# Mutating a minibinder against a bacterial DUF4258 protein

The target is a bacterial DUF4258 domain-containing protein.

Target sequence: MISTKEVREAIEYGKIIKDYPDDKYGPSCLIYGKTTHGRPIHIHCSYPTRPLIKIITVYEPDPALWINFEIRR

Starting binder sequence: DEELRARKEALLKIALAFRNGEDPDEVYESYREFADEVFEDEDNELTSEVLNTLAYLNAKLLKEMGVDDGPEPPMSDEEFERFIEDVERRR

Modelled complex:
Amino acid sequence: MISTKEVREAIEYGKIIKDYPDDKYGPSCLIYGKTTHGRPIHIHCSYPTRPLIKIITVYEPDPALWINFEIRR
Amino acid sequence: DEELRARKEALLKIALAFRNGEDPDEVYESYREFADEVFEDEDNELTSEVLNTLAYLNAKLLKEMGVDDGPEPPMSDEEFERFIEDVERRR
Repeated sequence: MISTKEVREAIEYGKIIKDYPDDKYGPSCLIYGKTTHGRPIHIHCSYPTRPLIKIITVYEPDPALWINFEIRR
Repeated sequence: DEELRARKEALLKIALAFRNGEDPDEVYESYREFADEVFEDEDNELTSEVLNTLAYLNAKLLKEMGVDDGPEPPMSDEEFERFIEDVERRR
């Protein structure tokens, strides 16, 4: 279970690891962050520098597919 | 529980539209409307099943719409089919 509150906090303290400048609904990015209990999550959303952040999706990255949850193997 | 069930049924409709080959632009519009509703609620709790299905659909639909360097699906096609089967079984 992951709450939307945890996701928004993870965006605030997370790190942009990939940019999607050509997203159909405007530029978006992938953020690496952590849940309240320290579980790594990836968040696809609009840029957090904007006043209204739109969350597109959230998932827990597979450690077999990611180096330090930041670099796709 | 009733809210989670209704959410899964709404997500199932989008998942079936994708699997049935409906227009990816229209399916993605439906996806974004659903995602906006789900994520705007600050106290909403989401299961890994729902989240992974959303992320799978987002990645697949963007690819069908011609986005080359978009996000990768976090689960397999087989896991996606299992979600559909599980939700249909519970209807």

All structures and outcomes below are computational predictions, untested by experiment.

## A55V/P71F

The A55V/P71F variant is predicted to bind far less tightly than the template, the best design so far, which here is the starting binder. In the template, Ala55 of helix 3 lies against the target's Thr57 and Tyr59, and its backbone hydrogen-bonds to Thr57. The binder's loop residue Pro71 rests on the target's Tyr20 and His44. Both replacements are bulkier, so crowding is plausible, but the variant has no reliable modelled pose to inspect.

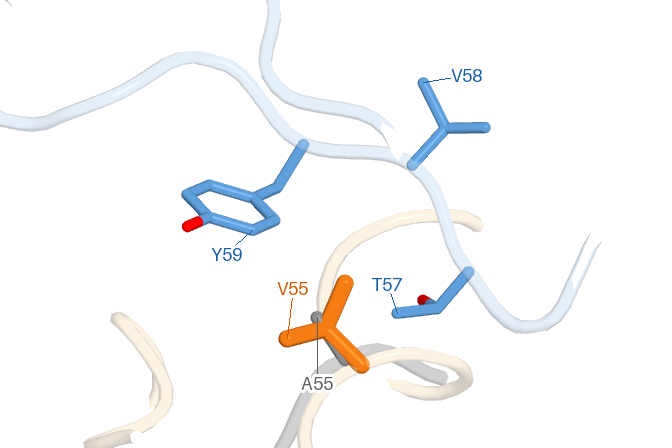
A55V beside the target's Thr57, Val58 and Tyr59, with the old side chain in gray, the new one in orange and target residues in blue. These views use one predicted model apiece and draw its polar contacts as dashes; the text goes by what most predictions agree on, which may be fewer bonds.

## E42K/E72D

Given E42K/E72D, the variant is expected to roughly equal the template in binding. Binder position 42 keeps its backbone hydrogen bond to the target's Thr4 but loses the one to Lys5. The binder's Asp72 forms a salt bridge with the target's Arg72, where glutamate simply lay against it. These changes may offset each other, or both may matter little. The template stays.

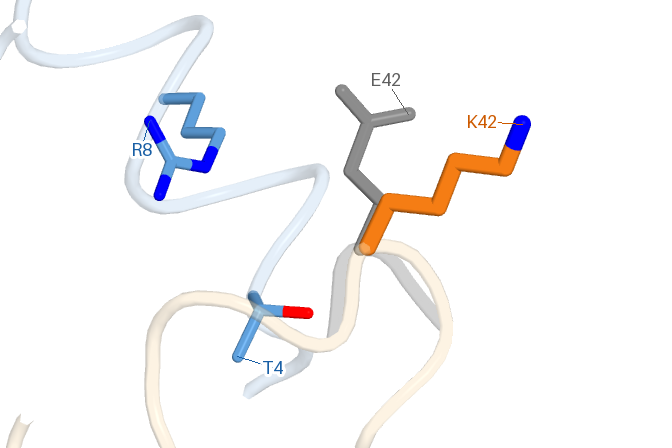
E42K with the target's Thr4 and Arg8.

## Y28L/A35F/L62G/E72D

Y28L/A35F/L62G/E72D yields a far looser predicted binder, with no dependable pose. In the template, Tyr28 contacts the target's Tyr25, Ala35 grazes its Ile55 and Ile56, and Leu62 grazes its His44. The variant exchanges aromatic and smaller side chains along helix 2 and puts a flexible glycine into helix 3. Since E72D was tolerated earlier, suspicion falls on these helix mutations, though on none individually.

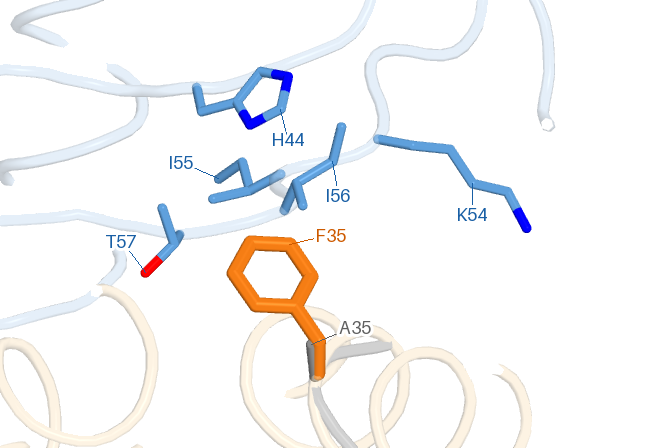
A35F, laid onto the template's pose, with the target's His44, Lys54, Ile55, Ile56 and Thr57.

## E42K/A55L

For E42K/A55L, the prediction is a large impairment, again without a trustworthy pose. E42K has already appeared in a neutral variant, which makes A55L the likelier cause. Together with the A55V variant, this suggests that the space against the target's Thr57 and Tyr59 fits a methyl group and little more.

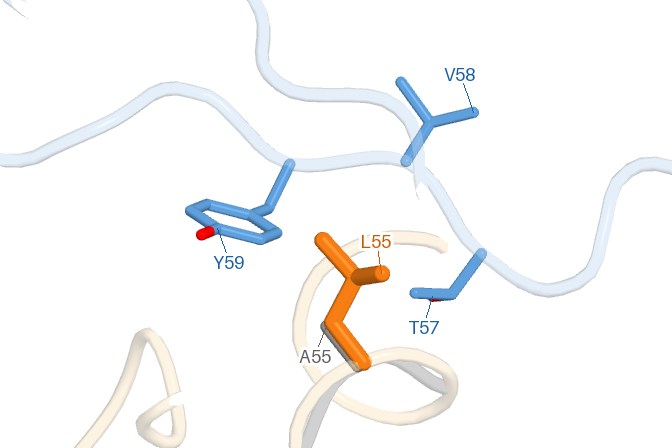
A55L, laid onto the template's pose, with the target's Thr57, Val58 and Tyr59.

## L4R/A35V/E42P/T47S

The L4R/A35V/E42P/T47S variant is predicted to bind more tightly and becomes the template. The binder's Arg4, in helix 1, reaches the target's Met1, whereas leucine had no steady contact. Binder positions 35 and 47 remain peripheral. Pro42 preserves the loop's backbone hydrogen bonds to the target's Thr4 and Lys5, and its ring may stiffen the loop in a suitable shape.

Nearby, the binder's Phe39 shifts from the target's Thr57 toward Thr4 and Val7, while the binder's Asn44 loosens its contact with Thr4. The gain belongs to the four mutations as a group.

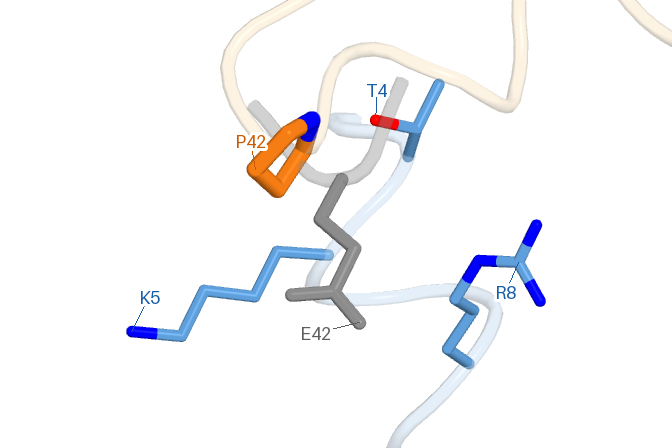
E42P with the target's Thr4, Lys5 and Arg8.

## D1S/D43E

With D1S/D43E, the variant is expected to surpass the template, and it is carried forward. Binder position 1 has no steady target contact before or after, and loop position 43 only brushes the target's Thr4 with either acid. The contacts do not explain this improvement.

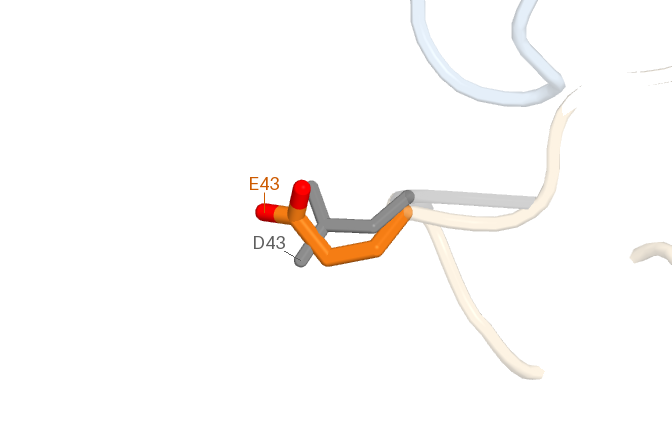
D43E, with no target residue close enough to be drawn.

## P71W/E72W

P71W/E72W makes a looser binder in the prediction. The binder's Trp71 keeps proline's contacts with the target's Tyr20 and His44 and adds Leu30, while Trp72 lies against the target's Arg72. Elsewhere, the binder's Tyr28 loses the target's Lys24, and its Arg32 loses Tyr25. Two large rings may cover more surface locally at the cost of the fit along helix 2.

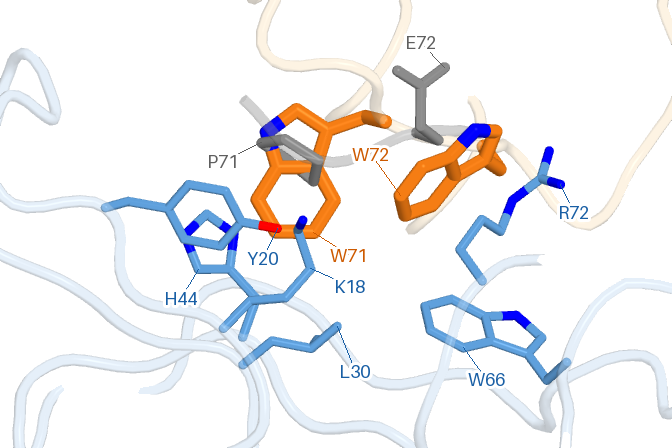
P71W/E72W with the target's Lys18, Tyr20, Leu30, His44, Trp66 and Arg72.

## R4H/V67K

R4H/V67K is probably a wash, so the template stays. The binder's His4 touches the target's Met1 as arginine did. In the loop after helix 3, Lys67 retains valine's contact with the target's Lys24 and adds a hydrogen bond to the backbone of the target's Asp22. Such a bond may earn little if it merely replaces one to water.

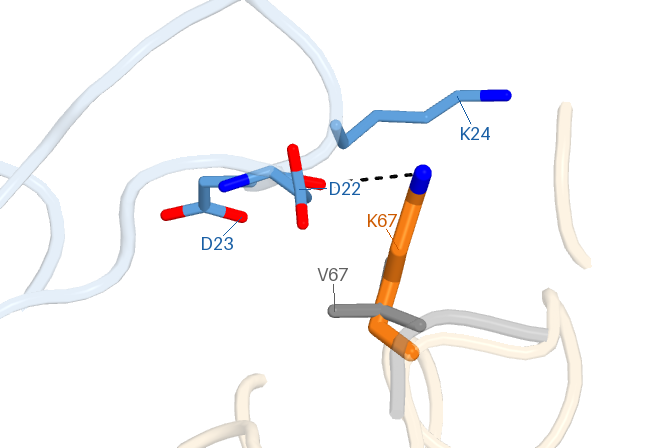
V67K with the target's Asp22, Asp23 and Lys24.

## R4Q/Y31H/L46F/L62F

The R4Q/Y31H/L46F/L62F variant is predicted to bind far less tightly, and its placement is uncertain. In the template, Arg4 touches the target's Met1, and Tyr31 hydrogen-bonds to the target's Thr57 and Ile56 backbone. The binder's Leu46 pairs backbone to backbone with the target's Ile2, and its Leu62 skims Asp23, Lys24 and His44. Histidine's shorter reach or the added phenyl rings could disturb these sites, but the effects cannot be separated.

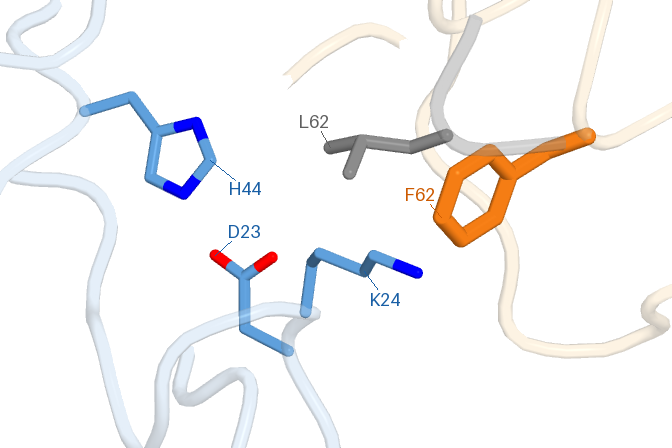
L62F, laid onto the template's pose, with the target's Asp23, Lys24 and His44.

## E43V/N58H

Given E43V/N58H, expected binding falls far short of the template's. Binder position 43 still only grazes the target's Thr4. In helix 3, Asn58 hydrogen-bonded to the target's His44 and touched Thr57. His58 contacts both, plus Ile56, but lacks the hydrogen bond, and the binder's Pro71 leaves the target's Tyr20 and His44. The ring may be too large for this site, although E43V could contribute.

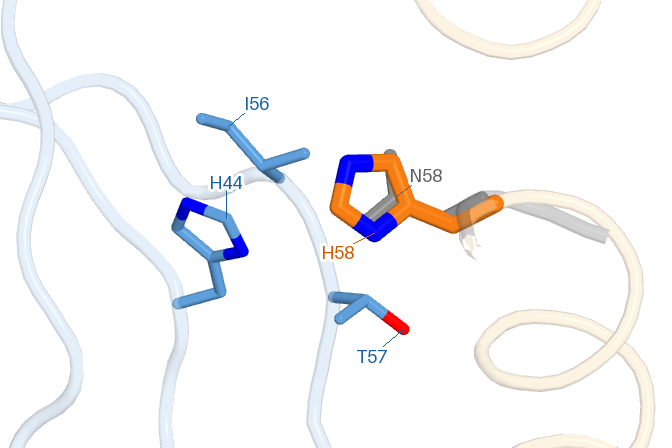
N58H with the target's His44, Ile56 and Thr57.

## V35A/P42E

V35A/P42E, which restores two starting residues, gives a looser predicted binder. The binder's Ala35 remains marginal, while Glu42 touches the target's Lys5 and keeps the backbone bond to it but loses that to Thr4. The binder's Phe39 also loses the target's Val7, and its Tyr31 and Asn58 let go of Thr57. Val35, Pro42 or both therefore appear to help seat the template.

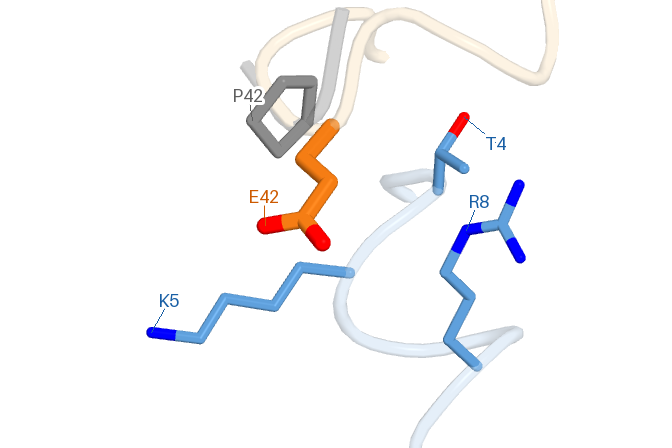
P42E with the target's Thr4, Lys5 and Arg8.

## V35E/P74H

V35E/P74H is a probable impairment. The binder's Glu35 makes fuller contact with the target's Ile56, and loop residue His74 lies on the target's Tyr59 as proline did. The binder's Glu72 even gains a salt bridge to the target's Arg72. These contacts do not account for the decline, which might reflect lost proline rigidity or an acid placed against a hydrophobic side chain.

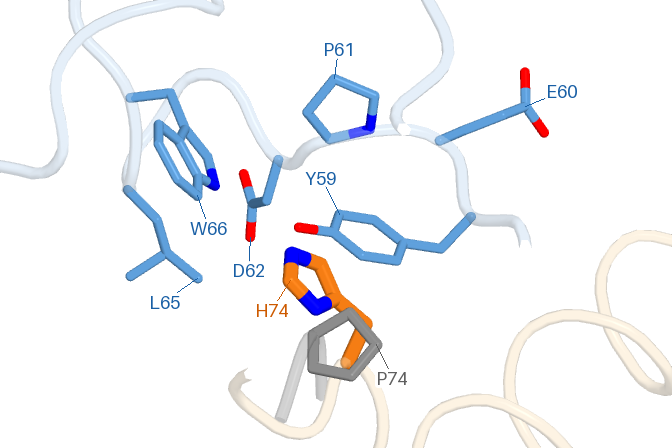
P74H with the target's Tyr59, Glu60, Pro61, Asp62, Leu65 and Trp66.

## N58H/L62K

The N58H/L62K variant is predicted to bind less tightly. The binder's Lys62 forms a salt bridge with the target's Asp23, but His58 gives up asparagine's contacts with the target's His44 and Thr57, touching only Ile56. The binder's Tyr31 also loses its hydrogen bond to Thr57. Histidine at 58 now features in two weaker variants, so it may be masking a useful charge at 62.

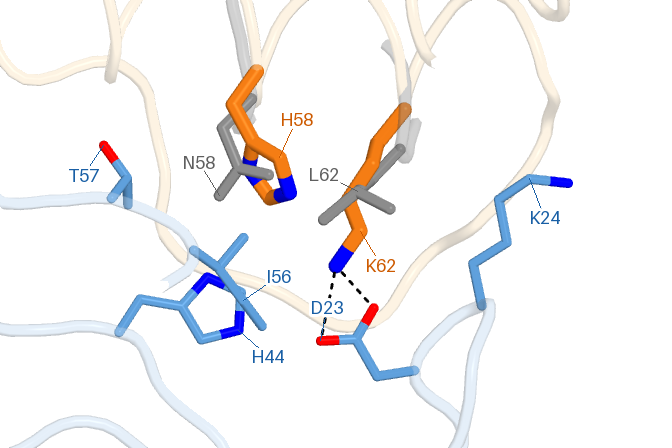
N58H/L62K with the target's Asp23, Lys24, His44, Ile56 and Thr57.

## Y31F/V35R

With Y31F/V35R, the variant is expected to about match the template, which is retained. Lacking a hydroxyl, the binder's Phe31 trades hydrogen bonds to the target's Ile56 and Thr57 for nonpolar contact with Thr57. The binder's Arg35 lies along Ile56 but brings positive charge near the target's Lys54. Tyrosine's hydrogen bonds thus seem dispensable, at least in this combination.

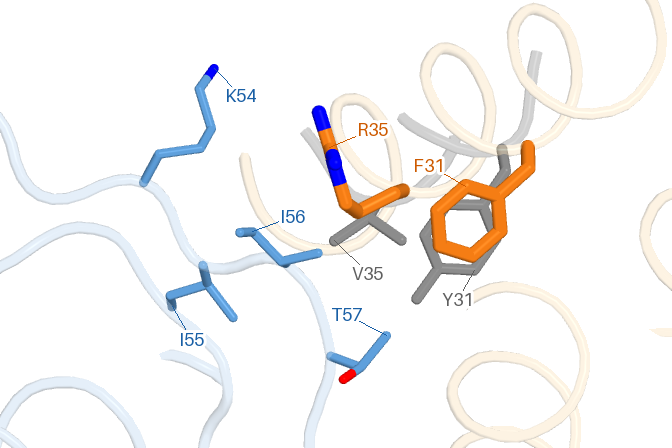
Y31F/V35R with the target's Lys54, Ile55, Ile56 and Thr57.

## F18V/N58Y

F18V/N58Y produces a far looser binder in the model. Binder position 18, in helix 1, has no steady target contact, though shrinking it could affect the fold. Tyr58 hydrogen-bonds to the target's Asp23 and touches His44, Ile56 and Thr57. Meanwhile, the binder's Asp25 and Tyr28 lose the target's Lys24, and its Tyr31 loses the bond to Thr57. As with histidine, a ring at 58 seems to disturb the surrounding fit.

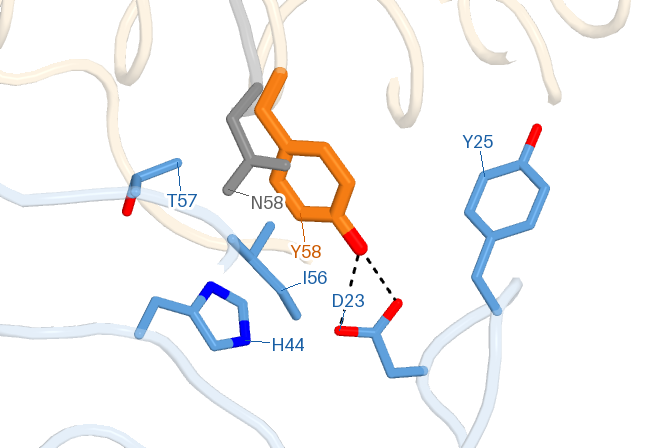
N58Y with the target's Asp23, Tyr25, His44, Ile56 and Thr57.

## R32E/D41N

For R32E/D41N, impairment is the likely result. The binder's Asn41 keeps aspartate's backbone bond to the target's Thr4. In helix 2, Glu32 gains a hydrogen bond to the target's Tyr25 and a salt bridge to Lys54, but loses arginine's contact with Ile56. That contact, or the charge removed at 41, may be worth more than the new polar pairings.

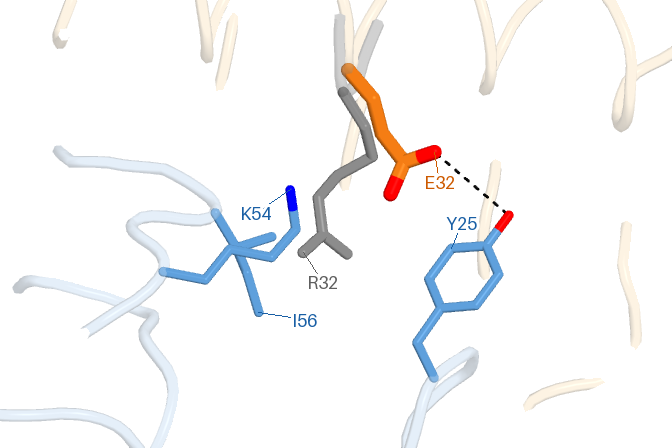
R32E with the target's Tyr25, Lys54 and Ile56.

## V35E/L62R

The V35E/L62R variant is predicted to bind more tightly and becomes the template. Where leucine only skimmed the surface, the binder's Arg62 forms a salt bridge with the target's Asp23 and lies against Tyr25. Glu35 hydrogen-bonds to the target's Thr57, while the binder's Tyr31 loses that bond. The binder's Arg32 now bonds to the backbone of the target's Ile55 and Ile56, despite nearing Lys54, and its Asp25 and Tyr28 release Lys24.

Both V35E and a positive charge at 62 appeared earlier in weaker variants, so their value seems to depend on the accompanying mutations.

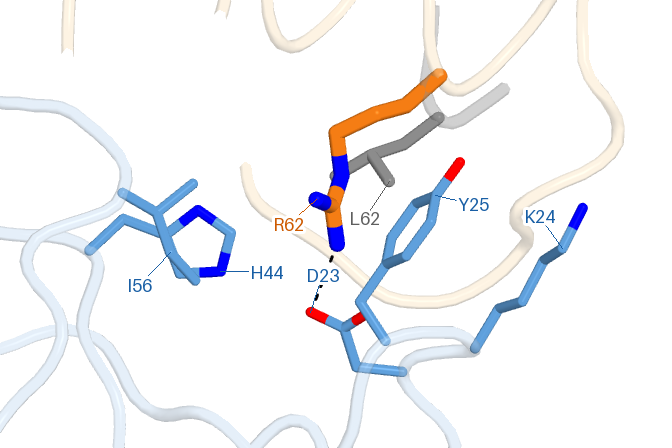
L62R with the target's Asp23, Lys24, Tyr25, His44 and Ile56.

## E35Q/V67Y

Given E35Q/V67Y, the variant is expected to fall short of the template. The binder's Tyr67 adds a hydrogen bond to the target's Lys24 and a contact with Tyr25. Gln35 switches from the target's Thr57 to the Ile56 backbone, and the binder's Arg32 loses its hold on Ile55 and Ile56. The amide may displace arginine from that backbone, although V67Y may share responsibility.

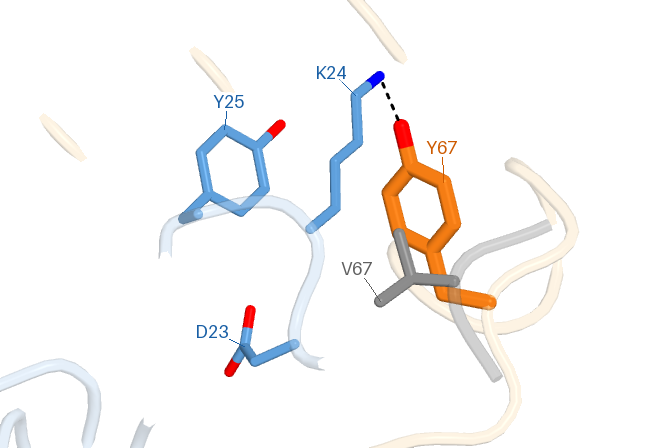
V67Y with the target's Asp23, Lys24 and Tyr25.

## D36A/L46N/D69L/E72W

D36A/L46N/D69L/E72W gives a far looser predicted binder. The binder's Ala36 loses the salt bridge to the target's Lys54, and Trp72 loses the one to the target's Arg72. Asn46 keeps the backbone pairing with the target's Ile2. Leu69 leaves the target's Asp22, relieving a like-charge approach but giving up a hydrogen bond, and sits against Tyr20 and His44. The binder's Arg32 also detaches from Ile55 and Ile56. The lost salt bridges are a plausible cause, though no mutation is isolated.

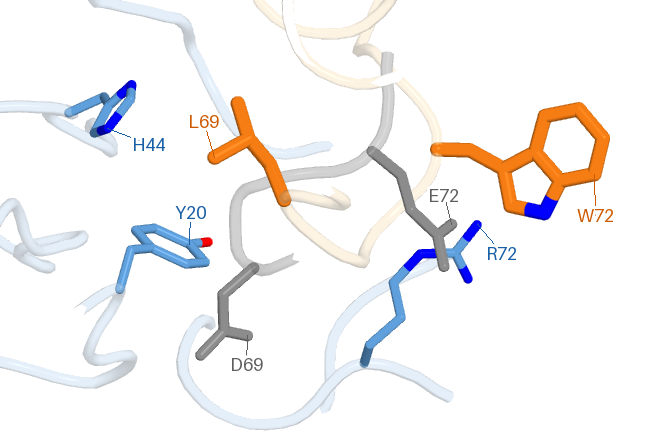
D69L/E72W, with the old binder laid onto the new pose, beside the target's Tyr20, His44 and Arg72.

## The resulting design

The best design is the V35E/L62R variant, which carries D1S/L4R/A35E/E42P/D43E/T47S/L62R relative to the start. It is predicted to bind far more tightly than the starting binder, with a confidently modelled interface.

Final sequence: SEERRARKEALLKIALAFRNGEDPDEVYESYREFEDEVFEDPENELSSEVLNTLAYLNAKLRKEMGVDDGPEPPMSDEEFERFIEDVERRR

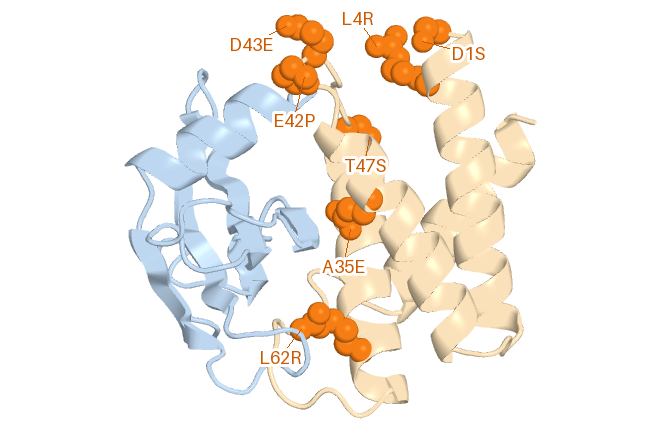
The final complex, with the target in pale blue, the binder in pale orange and side chains that differ from the start as orange spheres.

## What the target wants from a binder

The predictions favor a close fit along the target's strand from Ile55 to Tyr59. The binder's Phe39 and Leu51 supply hydrophobic contact there and also reach the target's N-terminal residues, although neither was varied. Position 55 appears to need a side chain as small as alanine, and 58 a compact polar one such as asparagine. Binder residues 41 to 46 hold the target's Ile2, Thr4 and Lys5 through backbone hydrogen bonds, with proline suiting position 42.

Around this core, the favored design pairs Arg62 with the target's Asp23, Asp36 with its Lys54, and Glu72 with its Arg72. The binder's Arg32 bonds to the target's strand backbone and its Glu35 to Thr57, while Pro71 and Pro74 rest on the target's Tyr20 and Tyr59, respectively. Since mutations always came in groups, these preferences are inferences.

The predictions discourage larger side chains at binder position 55, rings at 58, bulky aromatics at 71 and 72, and removing several interface acids together. They also favor judging each new contact by what it displaces, since variants that gain one locally often lose their fit elsewhere.